The binder covers a face of β-strands on the target, where exposed leucine, valine and phenylalanine side chains lie alongside an asparagine, a lysine and an arginine. The target is a Por secretion system C-terminal sorting domain-containing protein from Chitinophagaceae, possibly just one domain of it, and the binder is a 94-residue minibinder that meets it mainly with strands and a loop.

Target sequence: MHPGNIQLTLLNDGLDLLEVAVSKPGDLILKVLDVQGRIAKTIIEKVELGAQQLYLNMTDLNTGNYVLNAFIGGTFIQAIRFIKP

Starting design: MEELKEKFKEKLEKKLENKKDDLEDKDEANLVVELDDDGWVTVNLDKDPEEDTIKVYASQVGDGSDYLYLEFDDDDEDLSEEIAEEVTEYIFSQ

Here is the predicted structure of the unmutated complex.
Amino acid sequence: MHPGNIQLTLLNDGLDLLEVAVSKPGDLILKVLDVQGRIAKTIIEKVELGAQQLYLNMTDLNTGNYVLNAFIGGTFIQAIRFIKP
Amino acid sequence: MEELKEKFKEKLEKKLENKKDDLEDKDEANLVVELDDDGWVTVNLDKDPEEDTIKVYASQVGDGSDYLYLEFDDDDEDLSEEIAEEVTEYIFSQ
Repeated sequence: MHPGNIQLTLLNDGLDLLEVAVSKPGDLILKVLDVQGRIAKTIIEKVELGAQQLYLNMTDLNTGNYVLNAFIGGTFIQAIRFIKP
Repeated sequence: MEELKEKFKEKLEKKLENKKDDLEDKDEANLVVELDDDGWVTVNLDKDPEEDTIKVYASQVGDGSDYLYLEFDDDDEDLSEEIAEEVTEYIFSQ
């Protein structure tokens, strides 16, 4: 039983699409880390049980590799790697 | 393979020691540690002030949802070494 899953799609209009499915409602906490482990951005969104689409503003991030760590209600969901062009 | 495992463990332990102040000051610490040419491991630590515990999540960054969850008392003197050992065993036993 997974607490959820996430999928990030980078868009070219200044917002990025995060598809998220969670097994409980609550605060979705997204920590964007650079490769040194420094937090580049933290995003908090209230989400409902099940599948949702969120549009994230990550235009303030420099070009590079990042890790997106996702938590729901304090429980880890998933970590994914993405490249900011 | 024992050499890669030991190098990963030493790297992880050093990064954990470097984050001790963040954990004490901000009640959280976050790490990214390179496993090999194309693998990364993330470790997240949260301090629970009401329970005096440190909660640790570790995962190989990728398409899976698998993770390791650990809890420690926040007065554990060998915390970095213990976390590094447990995370390393988890990663290399997959």

Nothing here is measured: the structures are computed, and the effect of each change is inferred from the predicted interface. Each mutant is made from the working design, the best one so far, which at first is the starting design. Changes always refer to binder residues.

## Mutant 1

What does E28->Y/V32->L/W40->Q/T42->L do to binding?

Prediction: Predicted binding is far weaker, and the starting design stays. In the binder's first two strands, E28 forms a salt bridge with target K31, T42 hydrogen-bonds to target N69, and V32 and W40 cover nonpolar surface around target V67. The mutant cannot be placed reliably on the target. Losing the charge, the hydroxyl or the large ring could each contribute.

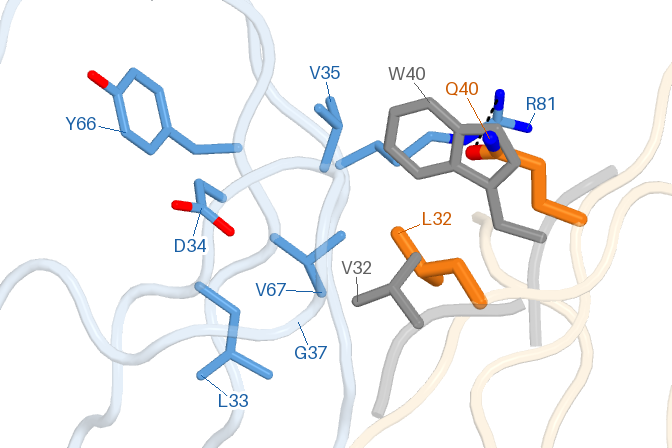
V32->L and W40->Q near target L33, V35, V67 and R81, with old side chains gray, new ones orange and target residues blue. Only one of the repeated predictions is pictured each time, with dashes for its possible hydrogen bonds; the discussion ignores those that don't recur across predictions.

## Mutant 2

How does the loop respond to G62->L/Y67->D?

Prediction: The pair makes predicted binding much weaker and is dropped. Binder G62 makes a backbone hydrogen bond with target A79, while binder Y67 rests against target F76. No dependable complex emerges to show new contacts, but aspartate is plausibly a poor substitute for a ring beside phenylalanine.

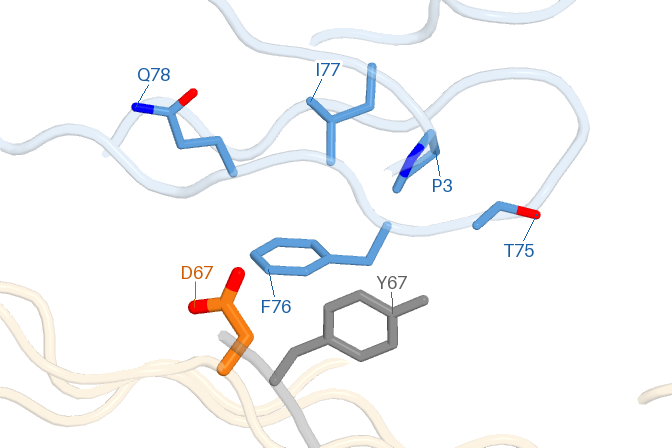
Y67->D beside target T75, F76 and I77.

## Mutant 3

What follows from L31->K/D38->S/N44->Q?

Prediction: Much weaker predicted binding follows, so nothing is kept. Of these strand residues, L31 only grazes target G37, D38 only grazes target R81, and N44 lies against target F71. The mutant's placement is uncertain, and these modest original contacts do not explain so large a loss.

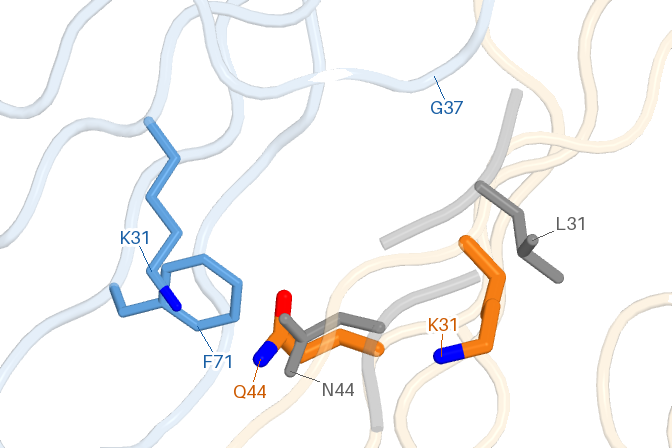
N44->Q and L31->K with target K31, G37 and F71.

## Mutant 4

How does V32->I/Y57->D/D63->N/Y67->W compare with the working design?

Prediction: Its predicted binding is far weaker, and it is set aside. Binder I32 keeps valine's contacts, N63 still skims target Q78, and W67 reaches target H2 and P3 as well as F76. In the third strand, D57 stays beside target F76 but loses tyrosine's contact with target T75. Putting a charge against that aromatic surface may outweigh the added contacts, though this change is not tested alone.

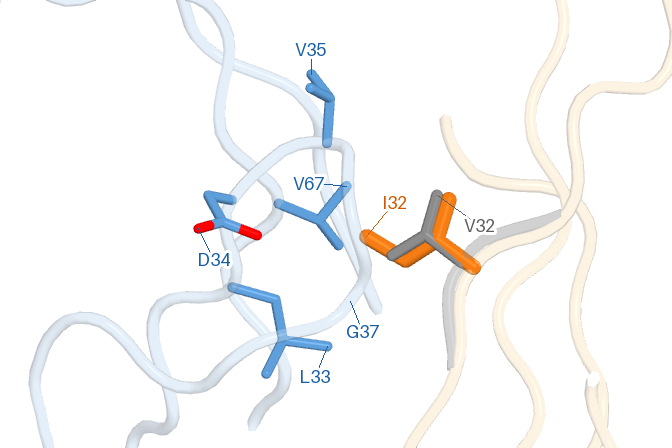
V32->I among target L33, V35, G37 and V67.

## Mutant 5

What is the effect of N30->F/V32->T/Y57->S?

Prediction: Binding is predicted to be much weaker, leaving the working design in place. Originally, binder N30 and V32 both touch target L33, and Y57 lies on target T75 and F76. With no trustworthy arrangement for the mutant, one can only infer that a polar threonine and a small serine cover these nonpolar patches poorly, or that phenylalanine crowds position 30.

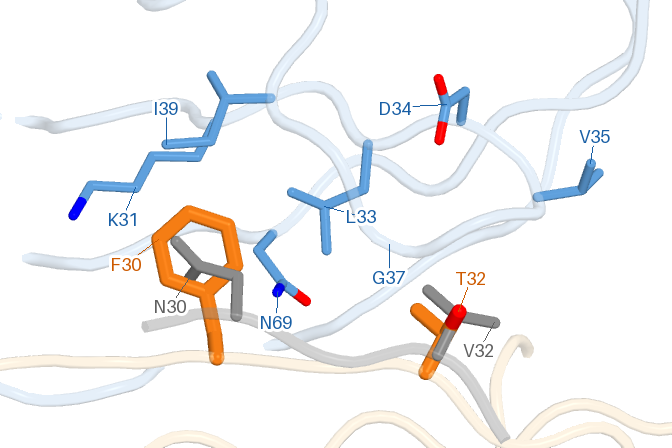
N30->F and V32->T near target K31, L33, G37 and I39.

## Mutant 6

What happens with L31->I/V32->W/V61->L?

Prediction: Predicted binding becomes far weaker, and the changes are discarded. Binder V32 fits against target L33, G37 and V67, while the loop's V61 nestles among target V67, A79, I80 and R81. Both replacements are hydrophobic but larger, so crowding is a reasonable guess, although the mutant has no reliable bound structure to confirm it.

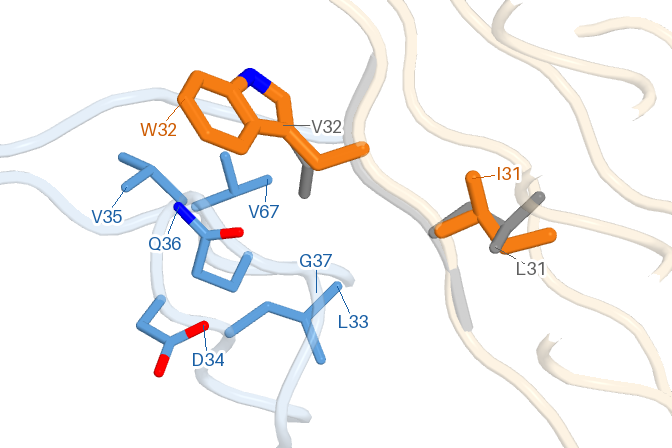
V32->W and L31->I, laid onto the earlier design's pose, near target L33, G37 and V67.

## Mutant 7

Where does V32->L/D38->E/G62->D/Y67->H leave binding?

Prediction: Predicted binding is stronger, and this mutant becomes the working design. Binder L32 keeps valine's partners and adds target V35, and E38 gains a backbone-mediated hydrogen bond with target R81. D62 preserves the backbone bond to target A79, settles against target I80 and R81, and hydrogen-bonds to the latter's backbone. H67 keeps a ring on target F76, though binder W40 loses contact with target N65 and V67. Fuller engagement of the target strand around I80 may help, but the four changes share the result.

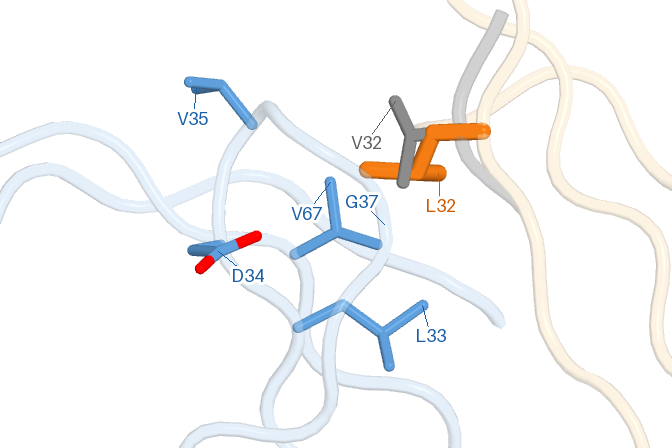
V32->L with target L33, V35, G37 and V67.

## Mutant 8

What does L31->I/L32->E/G64->L bring?

Prediction: It brings much weaker predicted binding and is not adopted. Binder L31 and G64 are marginal to the interface, whereas L32 sits in the patch formed by target L33, V35 and V67. The mutant's position is unresolved, but burying glutamate there would probably strip water from its charge without supplying a partner.

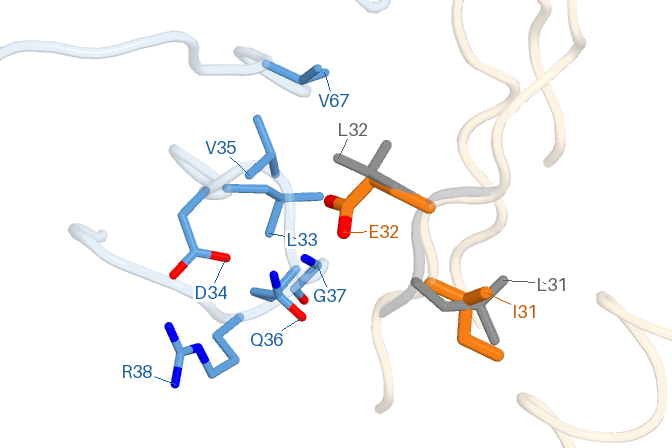
L32->E and L31->I, overlaid on the earlier design's pose, beside target L33, V35, G37 and V67.

## Mutant 9

How do the asparagines of E38->N/V61->N/H67->N fare?

Prediction: With them, predicted binding is far weaker, so none is retained. They replace the binder's link to target R81, its valine against target V67, A79 and I80, and its ring on target F76. No convincing complex results. A polar amide seems ill suited to valine's largely nonpolar niche, though the other changes may matter too.

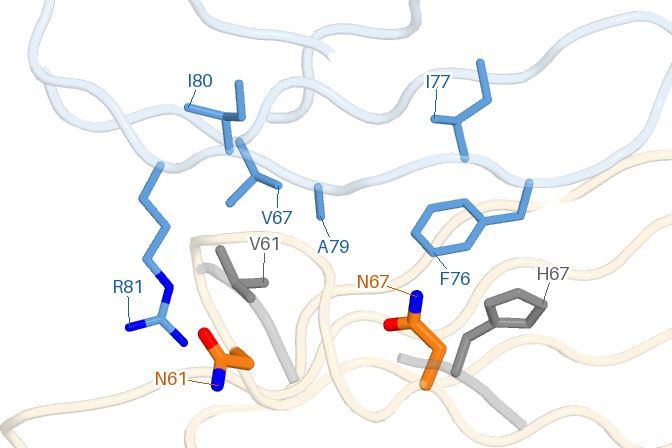
V61->N and H67->N near target V67, F76, A79 and I80.

## Mutant 10

What should be expected of L32->M/S59->N?

Prediction: Predicted binding is much weaker, and the working design stands. Binder L32 occupies the patch around target L33, and S59, in the third strand, sits against target F76. Methionine is longer and more flexible than leucine, and asparagine is bulkier than serine. Either might spoil a close fit, but the mutant is too uncertainly placed to tell.

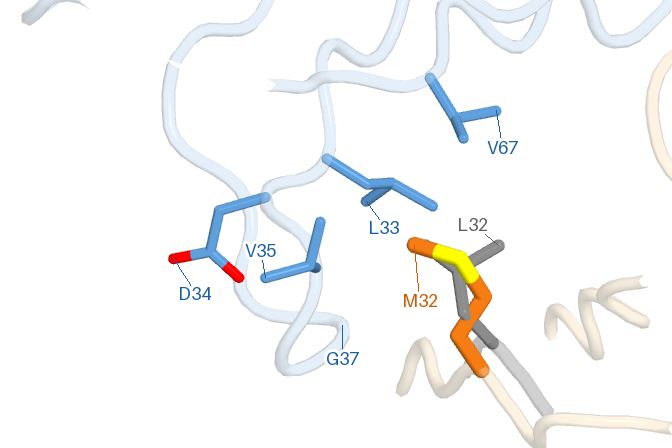
L32->M beside target L33, V35 and V67.

## Mutant 11

How does K19->R/E28->K/E38->L/D46->G affect binding?

Prediction: The set gives far weaker predicted binding and is left behind. Binder E28's salt bridge with target K31 gives way to a lysine close to that same positive charge, and the nearby acid D46 disappears. L38 loses the bond to target R81, while the helix residue R19 only brushes target Q36 and G37. Repulsion at target K31 is a likely contributor.

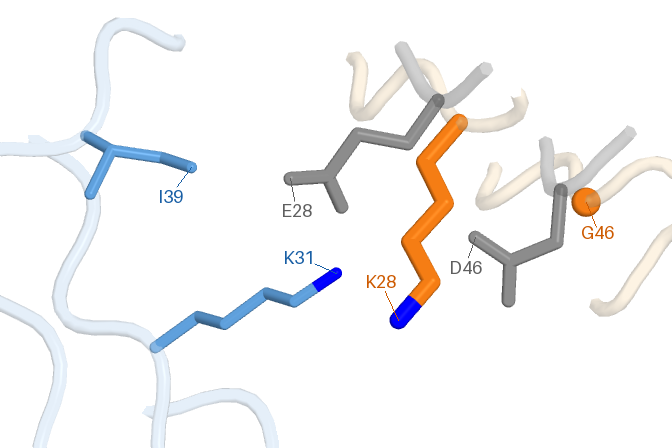
E28->K and D46->G with target K31 and I39.

## Mutant 12

What comes of N30->E/T42->A/H67->Q?

Prediction: Predicted binding is weaker, so the changes go no further. Binder E30 forms a salt bridge with target K31 where asparagine made a hydrogen bond. However, A42 cannot hydrogen-bond to target N69 as threonine did, although binder N44 picks up such a bond. Q67 trades ring contact with target F76 for a bond to its backbone, and binder S59 also loses its contact there. Looser packing may cost more than the new polar contacts return.

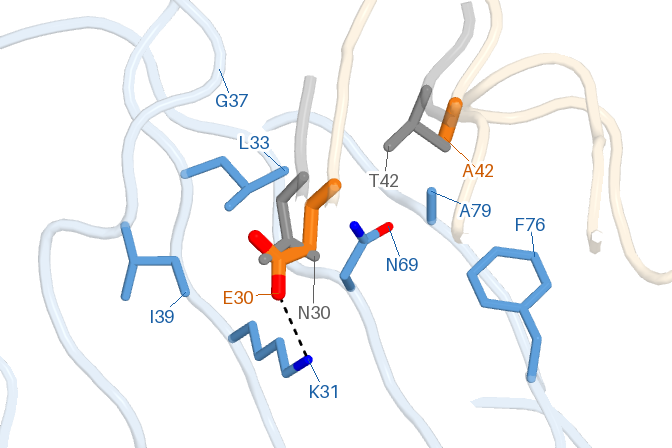
N30->E and T42->A near target K31, L33, I39 and N69.

## Mutant 13

What is the result of L32->H/D62->I?

Prediction: Much weaker predicted binding rules out this pair. Histidine brings a polar ring to leucine's place against target L33, V35 and V67. Isoleucine puts a branched, nonpolar side chain where binder D62 bonds to the backbone of target A79 and R81. Both are plausible liabilities, though no credible bound arrangement is available to separate them.

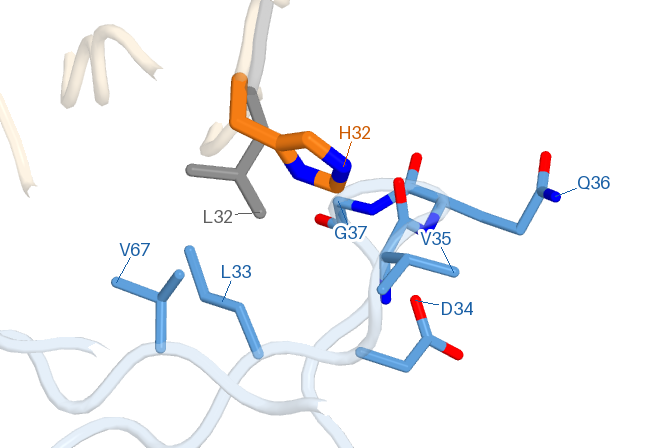
L32->H, superimposed on the earlier design's pose, with target L33, V35 and V67.

## Mutant 14

How does the design take W40->T/D62->V/S65->M?

Prediction: Binding is far weaker in the prediction, and the working design is unchanged. Binder W40 by now only skims target V35 and R81, but D62 bonds to the target backbone and S65 hydrogen-bonds to target H2. The mutant finds no well-defined placement. As with isoleucine in mutant 13, a branched hydrophobic residue may suit position 62 poorly.

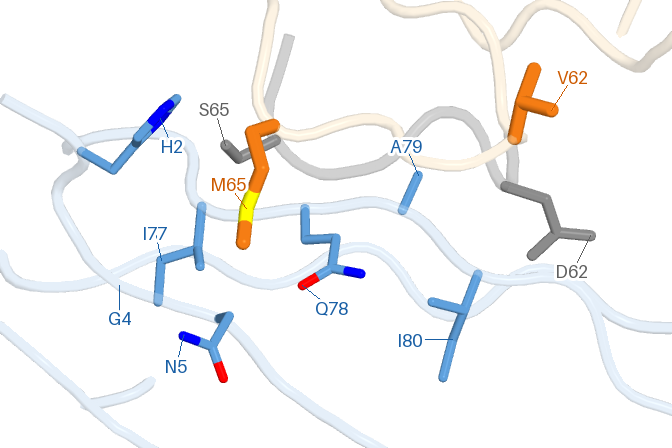
S65->M and D62->V near target H2, Q78, A79 and I80.

## Mutant 15

What does K14->E/N44->A do?

Prediction: Predicted binding is about the same, and the pair is not carried forward. Binder position 14, in the first helix, has no persistent target contact with either charge. A44 touches target F71 just as asparagine does, and binder W40 regains target V67. The amide at position 44 therefore appears dispensable.

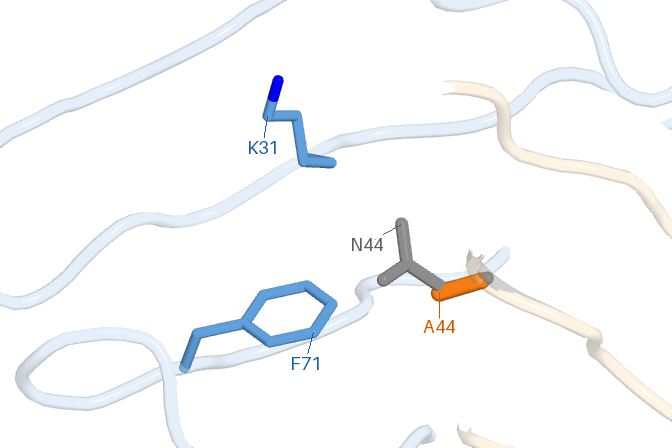
N44->A beside target K31 and F71.

## Mutant 16

Which way does N44->D/Y57->F/S65->G move binding?

Prediction: Predicted binding grows stronger, and all three changes enter the working design. Binder D44 stays against target F71 and forms a salt bridge with target K31, which binder D46 now joins. F57 gives up tyrosine's hydrogen bond to the backbone of target G74 and lies against target F71 and F76. G65 loses serine's bond to target H2. Better charge pairing and aromatic packing plausibly outweigh these losses, though their shares are unknown.

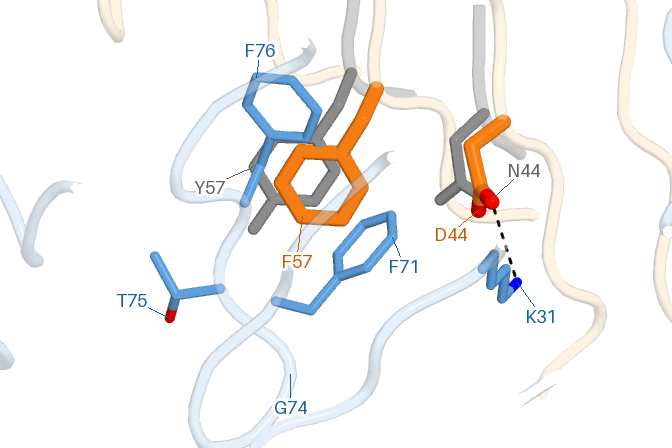
Y57->F and N44->D with target K31, F71, G74 and F76.

## Mutant 17

What is the consequence of L31->E/L32->I/E38->D?

Prediction: Predicted binding is essentially unchanged, so mutant 16 remains the working design. Binder E31 stays peripheral, and D38 loses a faint contact with target R81. I32 retains target L33, G37 and V67 but not V35. This suggests that neither leucine's reach to target V35 nor glutamate at position 38 is essential here.

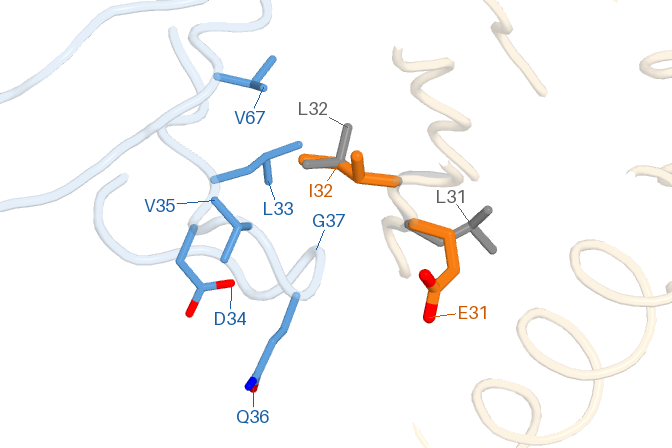
L32->I and L31->E near target L33, V35, Q36, G37 and V67.

## Mutant 18

How does M1->S/S59->A turn out?

Prediction: The pair yields stronger predicted binding and is kept. Binder position 1 has no lasting target contact before or after, and A59 meets target F76 as serine did. Removing a hydroxyl beside a nonpolar ring may help, but the contacts alone do not explain the gain, and the changes are not tested separately.

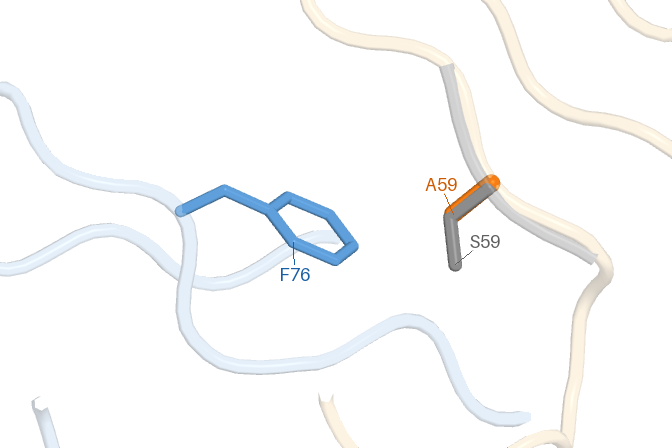
S59->A beside target F76.

## What this target wants

The best design overall is mutant 18, which combines the changes of mutants 7, 16 and 18. Its predicted binding is far stronger than the starting design's, and its interface is modelled with confidence.

Final design: SEELKEKFKEKLEKKLENKKDDLEDKDEANLLVELDDEGWVTVDLDKDPEEDTIKVFAAQVDDGGDHLYLEFDDDDEDLSEEIAEEVTEYIFSQ

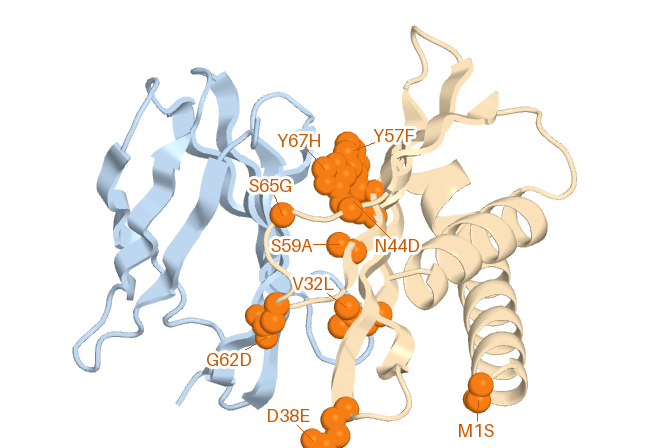
The whole final complex, with the target pale blue, the binder pale orange and side chains that differ from the start as orange spheres.

The predictions favor closely fitted nonpolar side chains: leucine or isoleucine at binder position 32 against target L33 and V67, and valine at 61 against target V67, A79 and I80. Around target F76 they favor phenylalanine at binder position 57, which also reaches target F71, a small alanine at 59 and a ring such as histidine at 67. Binder N30 and W40 add contact with target L33 and V35, respectively.

Among polar contacts, they favor acids at binder positions 28, 44 and 46 around target K31, threonine at 42 bonding to target N69, and aspartate at 62, where the loop bonds to the backbone of target A79 and R81.

Because changes come in groups, the warnings are inferences. The predictions argue against a positive charge facing target K31, polar or oversized residues at binder positions 32 and 61, branched hydrophobic residues at 62, and trading the rings at 57 and 67 for acidic or other nonaromatic polar side chains.